Scientist: The surface in question is a patch of helices and adjoining loops on a carrier domain-containing protein from Roseobacteraceae, and the binder that covers it is a nanobody.

The target sequence, possibly one domain of the protein, is MADDVRDKVILIVQDTLRAESGRDDLLVAPEDSMDTVPEWDSLNFMRVFLSINEAFEITPDFDDAIHYTSVAKLTDFLREQVT

The starting nanobody is QVQLQESGGGLVQAGGSLRLSCAASGNTFGINLMGWYRQAPGKERELVASILHFGATDYADSVKGRFTISRDNAKNTVYLQMNSLKPEDTAVYYCAALRVPGLDGPPRSWELSLYWGQGTQVTVSS

A model of the two together, with the target as the first chain:
Amino acid sequence: MADDVRDKVILIVQDTLRAESGRDDLLVAPEDSMDTVPEWDSLNFMRVFLSINEAFEITPDFDDAIHYTSVAKLTDFLREQVT
Amino acid sequence: QVQLQESGGGLVQAGGSLRLSCAASGNTFGINLMGWYRQAPGKERELVASILHFGATDYADSVKGRFTISRDNAKNTVYLQMNSLKPEDTAVYYCAALRVPGLDGPPRSWELSLYWGQGTQVTVSS
Repeated sequence: MADDVRDKVILIVQDTLRAESGRDDLLVAPEDSMDTVPEWDSLNFMRVFLSINEAFEITPDFDDAIHYTSVAKLTDFLREQVT
Repeated sequence: QVQLQESGGGLVQAGGSLRLSCAASGNTFGINLMGWYRQAPGKERELVASILHFGATDYADSVKGRFTISRDNAKNTVYLQMNSLKPEDTAVYYCAALRVPGLDGPPRSWELSLYWGQGTQVTVSS
């Protein structure tokens, strides 16, 4: 049981940002955030938010948006949702 | 700060339509995301629809195909057209606006800020 939540978060964020930017070589690392990845901007924030909620079957809530600004924060939040 | 003013709620019979409006005023710079929540008596608040400033939208499954969100950026106003209303749509509807950090704009010191309207009652009678 590797860190499946973190890996899934990275894939969703990476795939979303690649699709919106056209950069097929863009990589997202576990330490990345909206502050470190230029393509992870306000325009793409909502797409990531919605894609994550769909993938994890979470009802969207703007109060939770603060957790969606980095891989680490989002991973921690999602682990709490599955326990 | 930002003030949100909802309008357009009311009483309607099942199958009817209503159009909600939410006008944002004050310091509206940096508001990227607006949306509508609802809360029925005894239920948790749920997101109904959201819209980004460039027009991309999302909807709760329960309202897909019946509700349409739209936005007039010149007026800082978001609308929710509600068609084919059902008694289970009865709730207080709240406008929400979220300021999201911009990596292509001003410095990253901007904080996420969530603003709420006062709410408008929608009642759907059978």

Numbering runs sequentially along each chain, with no antibody scheme. How should I read the results?

Colleague: Every structure and every effect on binding here is inferred by computation, not observed. Each design mutates the template, meaning the best nanobody so far, and is compared with it.

Scientist: Take Asn32→Val in CDR1 with Ser109→Arg in CDR3. What do the original residues touch?

Colleague: That is unknown, because the starting nanobody cannot be placed reliably on the target. With this pair, the modelled interface deteriorates. The placement stays uncertain, so no contact explains why.

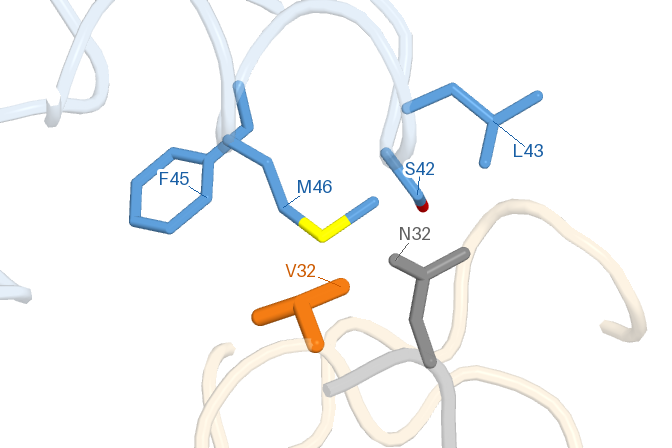
Binder Asn32→Val is shown with target Ser42, Leu43, Phe45 and Met46, with the old side chain gray, the new one orange and target residues blue. Each close-up shows one of several predicted models, with close polar atoms joined by dashes; the description keeps to bonds found in a majority of the models.

Scientist: What about Asp58→Met in CDR2, where the old contacts are equally unknown?

Colleague: The modelled interface holds about level, and the template stays. Met58 does lie against target Leu50 and Pro60, reasonable partners for a nonpolar side chain, but that brings no clear gain.

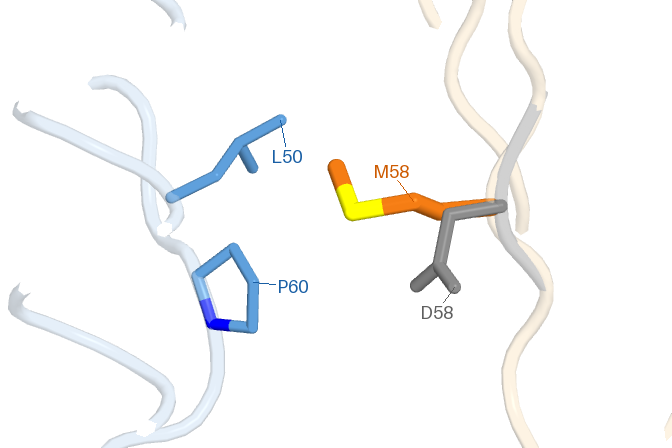
Binder Asp58→Met is shown with target Leu50 and Pro60, the old binder superimposed on the new pose.

Scientist: Suppose Asn32→Val comes with Ser113→Thr in CDR3.

Colleague: Neither original residue has known partners, and the modelled interface deteriorates. Both replacements branch close to the backbone, which can restrict a loop, but without a trustworthy pose the cause is open.

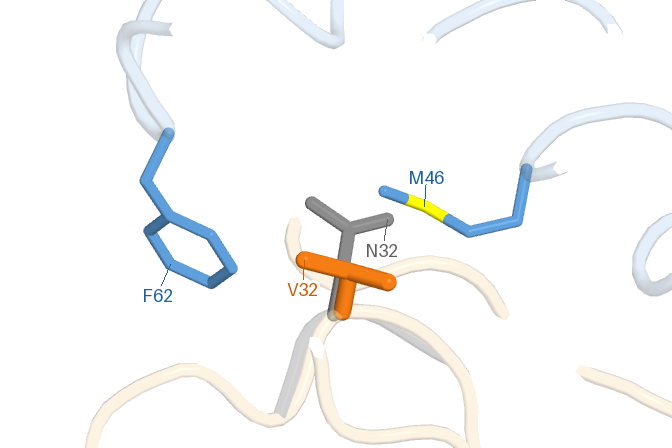
Binder Asn32→Val appears with target Met46 and Phe62, the old binder superimposed on the new pose.

Scientist: Arg99→Glu reverses a charge in CDR3, again at a position with no assigned contacts. What follows?

Colleague: There is little change in the modelled interface. The nanobody still has no dependable placement, so this says little about charge preference.

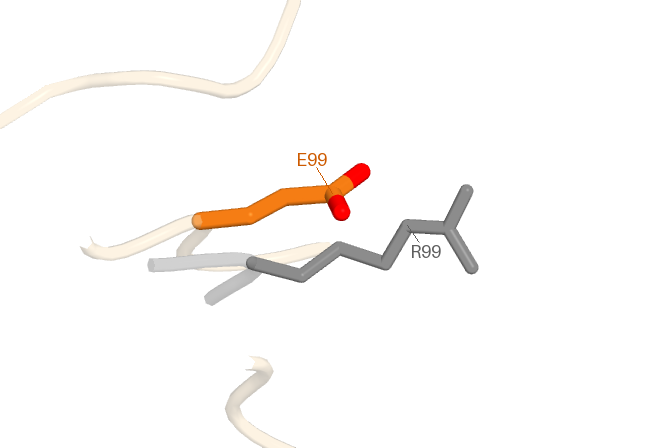
Binder Arg99→Glu is shown, with no target residue near enough to draw.

Scientist: And Leu33→Ile in CDR1?

Colleague: The leucine's partners are undetermined, and the modelled interface stays much the same. Isoleucine preserves size and nonpolar character, which may be why, though its contacts are just as uncertain.

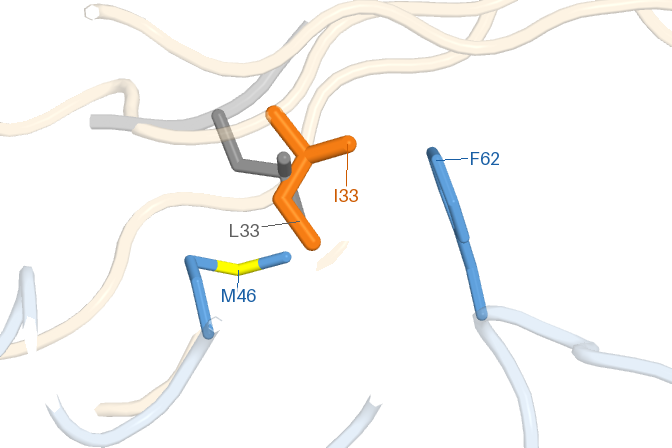
Binder Leu33→Ile is drawn with target Met46 and Phe62.

Scientist: How about two CDR1 mutations together, Asn32→Glu and Gly35→Val?

Colleague: The old contacts are unknown here too. The modelled interface deteriorates, and no reliable pose emerges. The added charge or the bulk replacing glycine could be responsible, but the two cannot be separated.

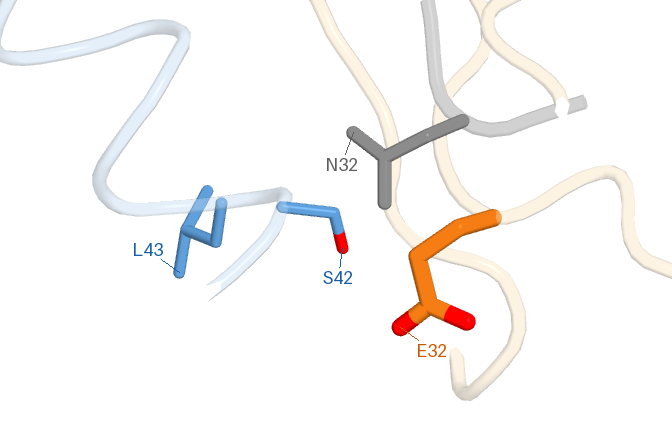
Binder Asn32→Glu is drawn with target Ser42 and Leu43.

Scientist: What does Leu112→Ile do in CDR3?

Colleague: It replaces a leucine with no established partners and leaves the modelled interface essentially unchanged. The pose remains unresolved, and the starting nanobody is still the template.

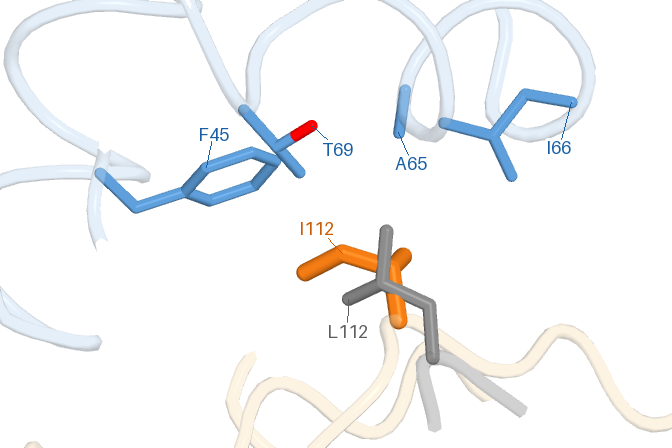
Binder Leu112→Ile appears with target Phe45, Ala65, Ile66 and Thr69.

Scientist: Staying in CDR3, what about Pro101→His?

Colleague: The proline's contacts are unknown. With histidine the modelled interface improves, and this becomes the template. The nanobody now has a definable pose, yet His101 makes no consistent contact with the target. The effect is probably indirect: proline constrains the backbone, and replacing it may let neighbouring residues settle onto the surface.

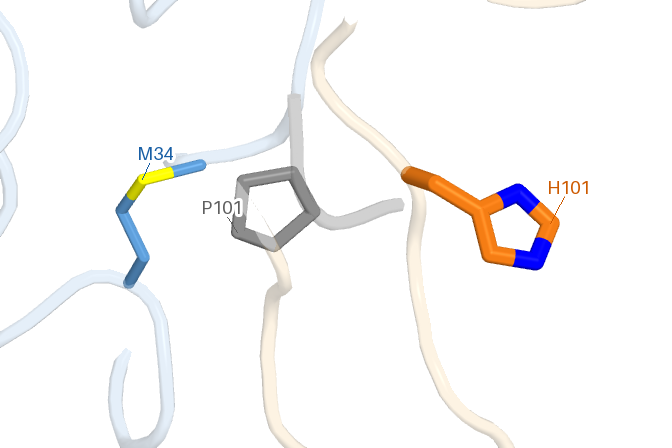
Binder Pro101→His is shown with target Met34.

Scientist: With His101 carried forward, consider Trp110→Leu in CDR3. What is the tryptophan doing?

Colleague: It hydrogen-bonds to the backbone of target Met34 and rests against Met34, Asp35, Asp41 and Ser42. The modelled interface deteriorates on replacing it, and the pose becomes uncertain. Leucine has neither the broad ring nor its hydrogen-bond donor, so nonpolar character alone seems insufficient beside these target loops.

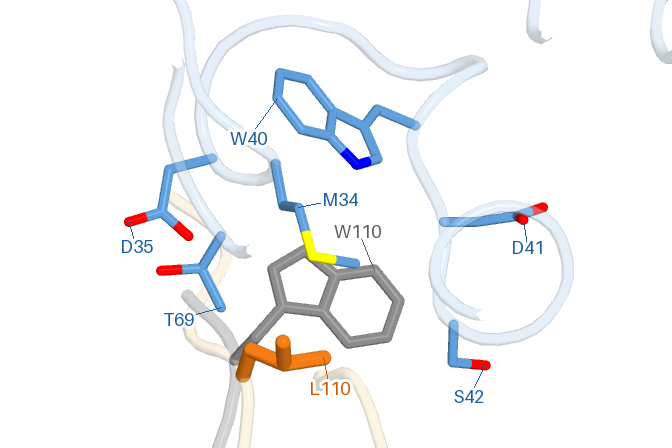
Binder Trp110→Leu is drawn with target Met34, Asp35, Trp40, Asp41, Ser42 and Thr69.

Scientist: What if Asp58→Pro is combined with Val100→Lys in CDR3?

Colleague: Asp58 only grazes target Pro60, while Val100 sits against target Ser42 and Phe45. Here the modelled interface deteriorates sharply, leaving no reliable placement. Lysine may bring a long, charged chain into a spot suited to a compact nonpolar one, and proline may distort CDR2. Either could account for the loss.

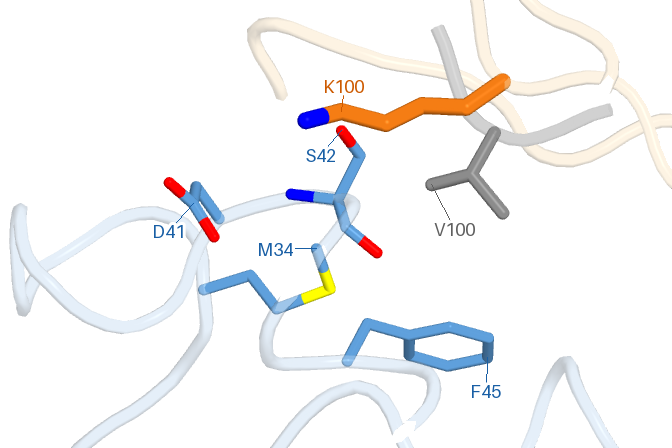
Binder Val100→Lys is shown with target Met34, Asp41, Ser42 and Phe45, the variant superimposed on the earlier pose.

Scientist: How does Arg99→Glu fare on this template?

Colleague: Arg99 has no persistent target partner, and the modelled interface comes out about even. Glu99 finds no partner either, although the pose differs. Neither charge appears to engage the target, and the template keeps its arginine.

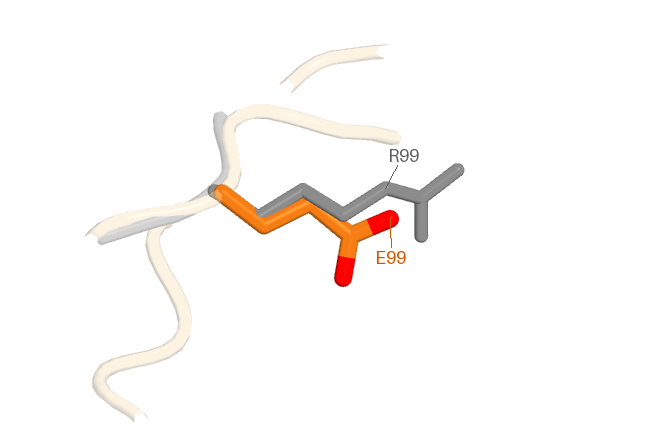
Binder Arg99→Glu is shown with the old binder superimposed on the new pose and no target residue near enough to draw.

Scientist: Consider His53→Val in CDR2 with Leu98→Ser in CDR3.

Colleague: His53 lightly brushes target Leu43, and Leu98 nestles against target Phe45 and Ala65. The result is a large deterioration of the modelled interface, with the pose no longer dependable. A small polar serine would plausibly leave that nonpolar patch uncovered, but the mutation at 53 may contribute too.

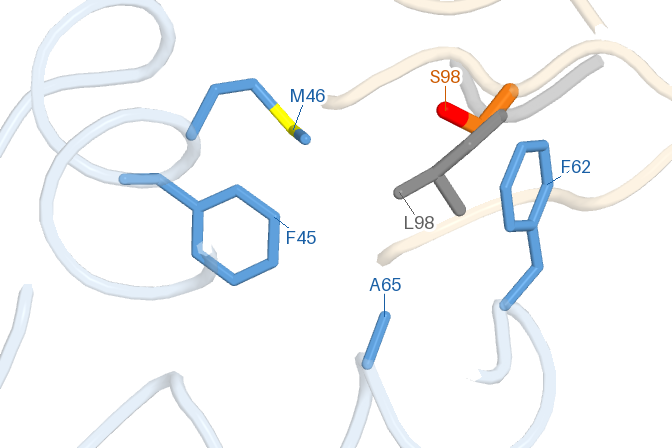
Binder Leu98→Ser appears with target Phe45, Met46, Phe62 and Ala65, the variant superimposed on the earlier pose.

Scientist: What happens with Asp58→Met and Ser109→Arg together?

Colleague: Both old contacts are marginal, Asp58 with target Pro60 and Ser109 with target Asp35. The modelled interface improves, and both mutations join the template. Met58 leans on target Thr59, while Arg109 still only skims Asp35.

Elsewhere, binder Leu33 shifts from target Met46 to Phe49. Binder Tyr37 loses its hydrogen bond to target Asp61, and binder Arg45 loses its salt bridge to target Asp63. Better packing, or positive charge near an acidic loop, may outweigh those losses. Neither mutation can take sole credit, since Met58 appears alone only in the starting background.

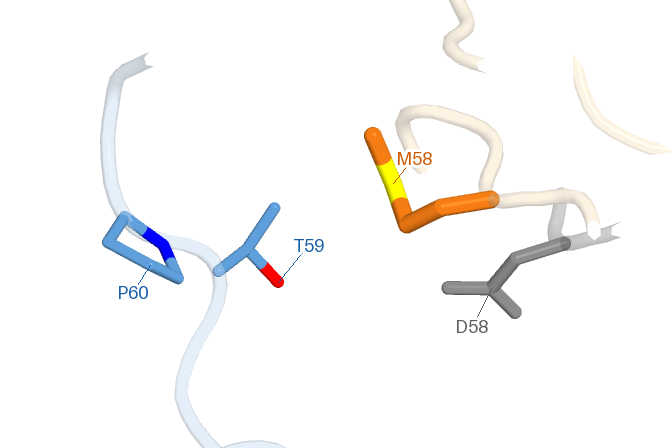
Binder Asp58→Met is drawn with target Thr59 and Pro60.

Scientist: And Asn32→Val by itself, on this template?

Colleague: Asn32 now hydrogen-bonds to the backbone of target Ser42 and touches Met46. With valine the modelled interface improves greatly, giving a new template. Val32 fits against target Phe45 and Met46, and binder Ala56 gains contact with target Leu50.

A compact nonpolar group seems to suit this helical face better than an amide, even at the cost of a hydrogen bond. That depends on context, because both earlier pairs containing Val32 lose ground. One of them differs from this design only in lacking His101 and Met58, so valine may help only once the nanobody is suitably seated.

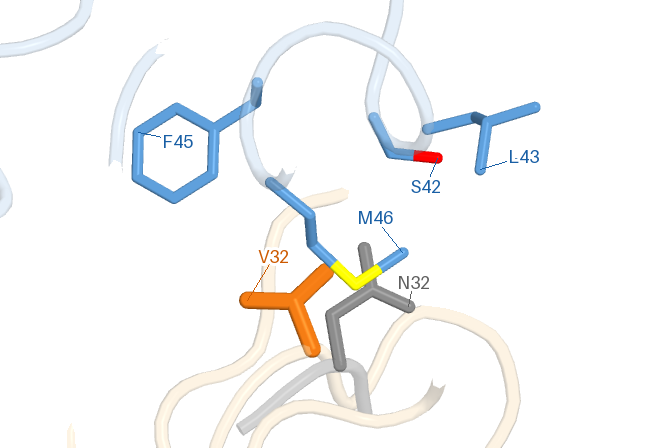
Binder Asn32→Val appears with target Ser42, Leu43, Phe45 and Met46.

Scientist: What about His53→Leu?

Colleague: His53 lies against target Met46 in this template. The modelled interface is about as good after the mutation, so histidine stays. Leu53 meets the same methionine, suggesting that either side chain can cover it.

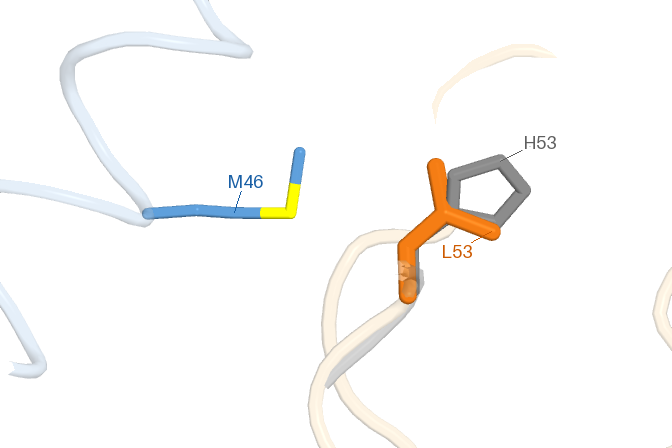
Binder His53→Leu is shown with target Met46.

Scientist: Take Arg108→Asp with Leu114→Arg, both in CDR3.

Colleague: Arg108 hydrogen-bonds to the backbone of target Met34 and Pro38 and rests on that proline. Leu114 contacts target Phe62 and Asp63. The modelled interface deteriorates severely, and the new contacts cannot be assigned. Aspartate cannot donate arginine's hydrogen bonds and may be repelled by the acidic loop, while Arg114 may fit poorly against Phe62 despite the nearby aspartate. Their shares of the loss are unknown.

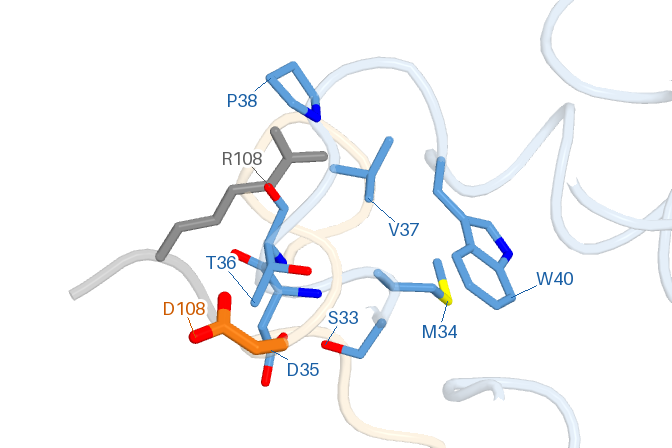
Binder Arg108→Asp is shown with target residues including Met34, Asp35 and Pro38, the variant superimposed on the earlier pose.

Scientist: And Arg109→Thr?

Colleague: In this template Arg109 forms a salt bridge with target Asp35. The modelled interface deteriorates with threonine, which keeps no stable target contact. Binder Arg108 also loses its hydrogen bonds to the target backbone, binder Met58 moves from target Thr59 to Phe49, and binder Leu103 picks up target Met34 and Asp41. In this pose, the salt bridge probably helps hold CDR3 against the target loop.

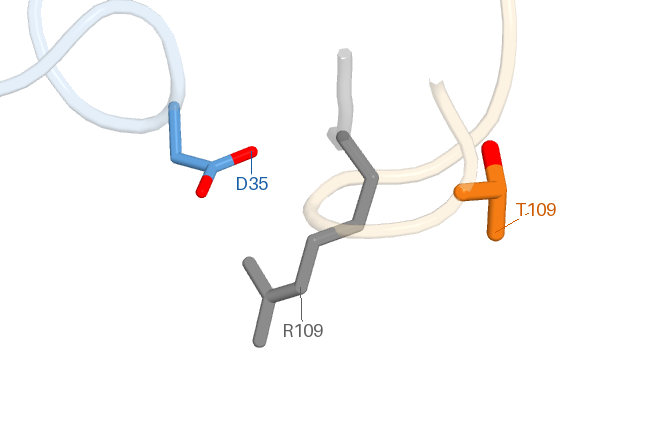
Binder Arg109→Thr is drawn with target Asp35.

Scientist: Which design is best overall?

Colleague: The one carrying Asn32→Val, Asp58→Met, Pro101→His and Ser109→Arg. Its modelled interface improves greatly over the start and is predicted with confidence.

Its sequence is QVQLQESGGGLVQAGGSLRLSCAASGNTFGIVLMGWYRQAPGKERELVASILHFGATMYADSVKGRFTISRDNAKNTVYLQMNSLKPEDTAVYYCAALRVHGLDGPPRRWELSLYWGQGTQVTVSS

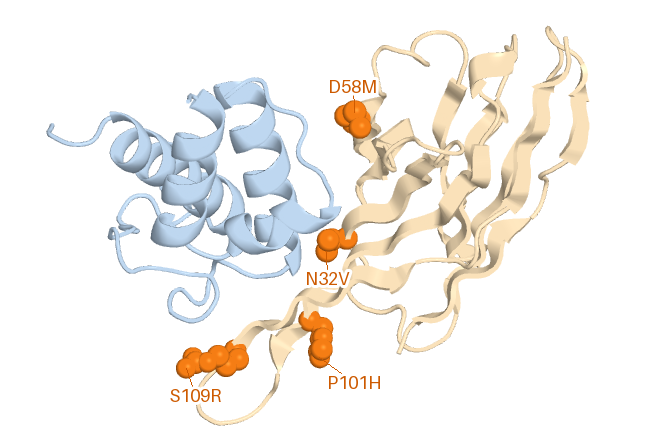
The whole final complex is shown with the target pale blue, the binder pale orange and the side chains that differ from the start as orange spheres.

Scientist: So what does this target want from a binder?

Colleague: The predictions favor nonpolar cover for its helices. Binder Val32, Leu98, Val100 and Leu112 gather around target Phe45, while binder Val32, Leu52, His53 and Phe54 cover target Met46, with leucine serving about equally at 53. Target Phe62 is surrounded by binder Leu33, Tyr37, Leu47, Ser50, Ala96 and Leu114, so the framework contributes too. Many of these roles rest on modelled contacts, with no single mutation to test them.

At the acidic loop around target Asp35, the predictions favor hydrogen-bond donors and positive charge: tryptophan at binder position 110, arginine at 109 for the salt bridge, and probably arginine at 108. They also prefer histidine to proline at binder position 101, apparently for loop shape, and accommodate methionine at 58.

They argue against shrinking binder Trp110 or Arg109. Less certainly, since the evidence comes from pairs, they disfavor charged or small polar side chains at binder positions 98, 100 and 114, and negative charge at 108. These preferences belong to this pose, and a mutation is best judged in the template that will carry it.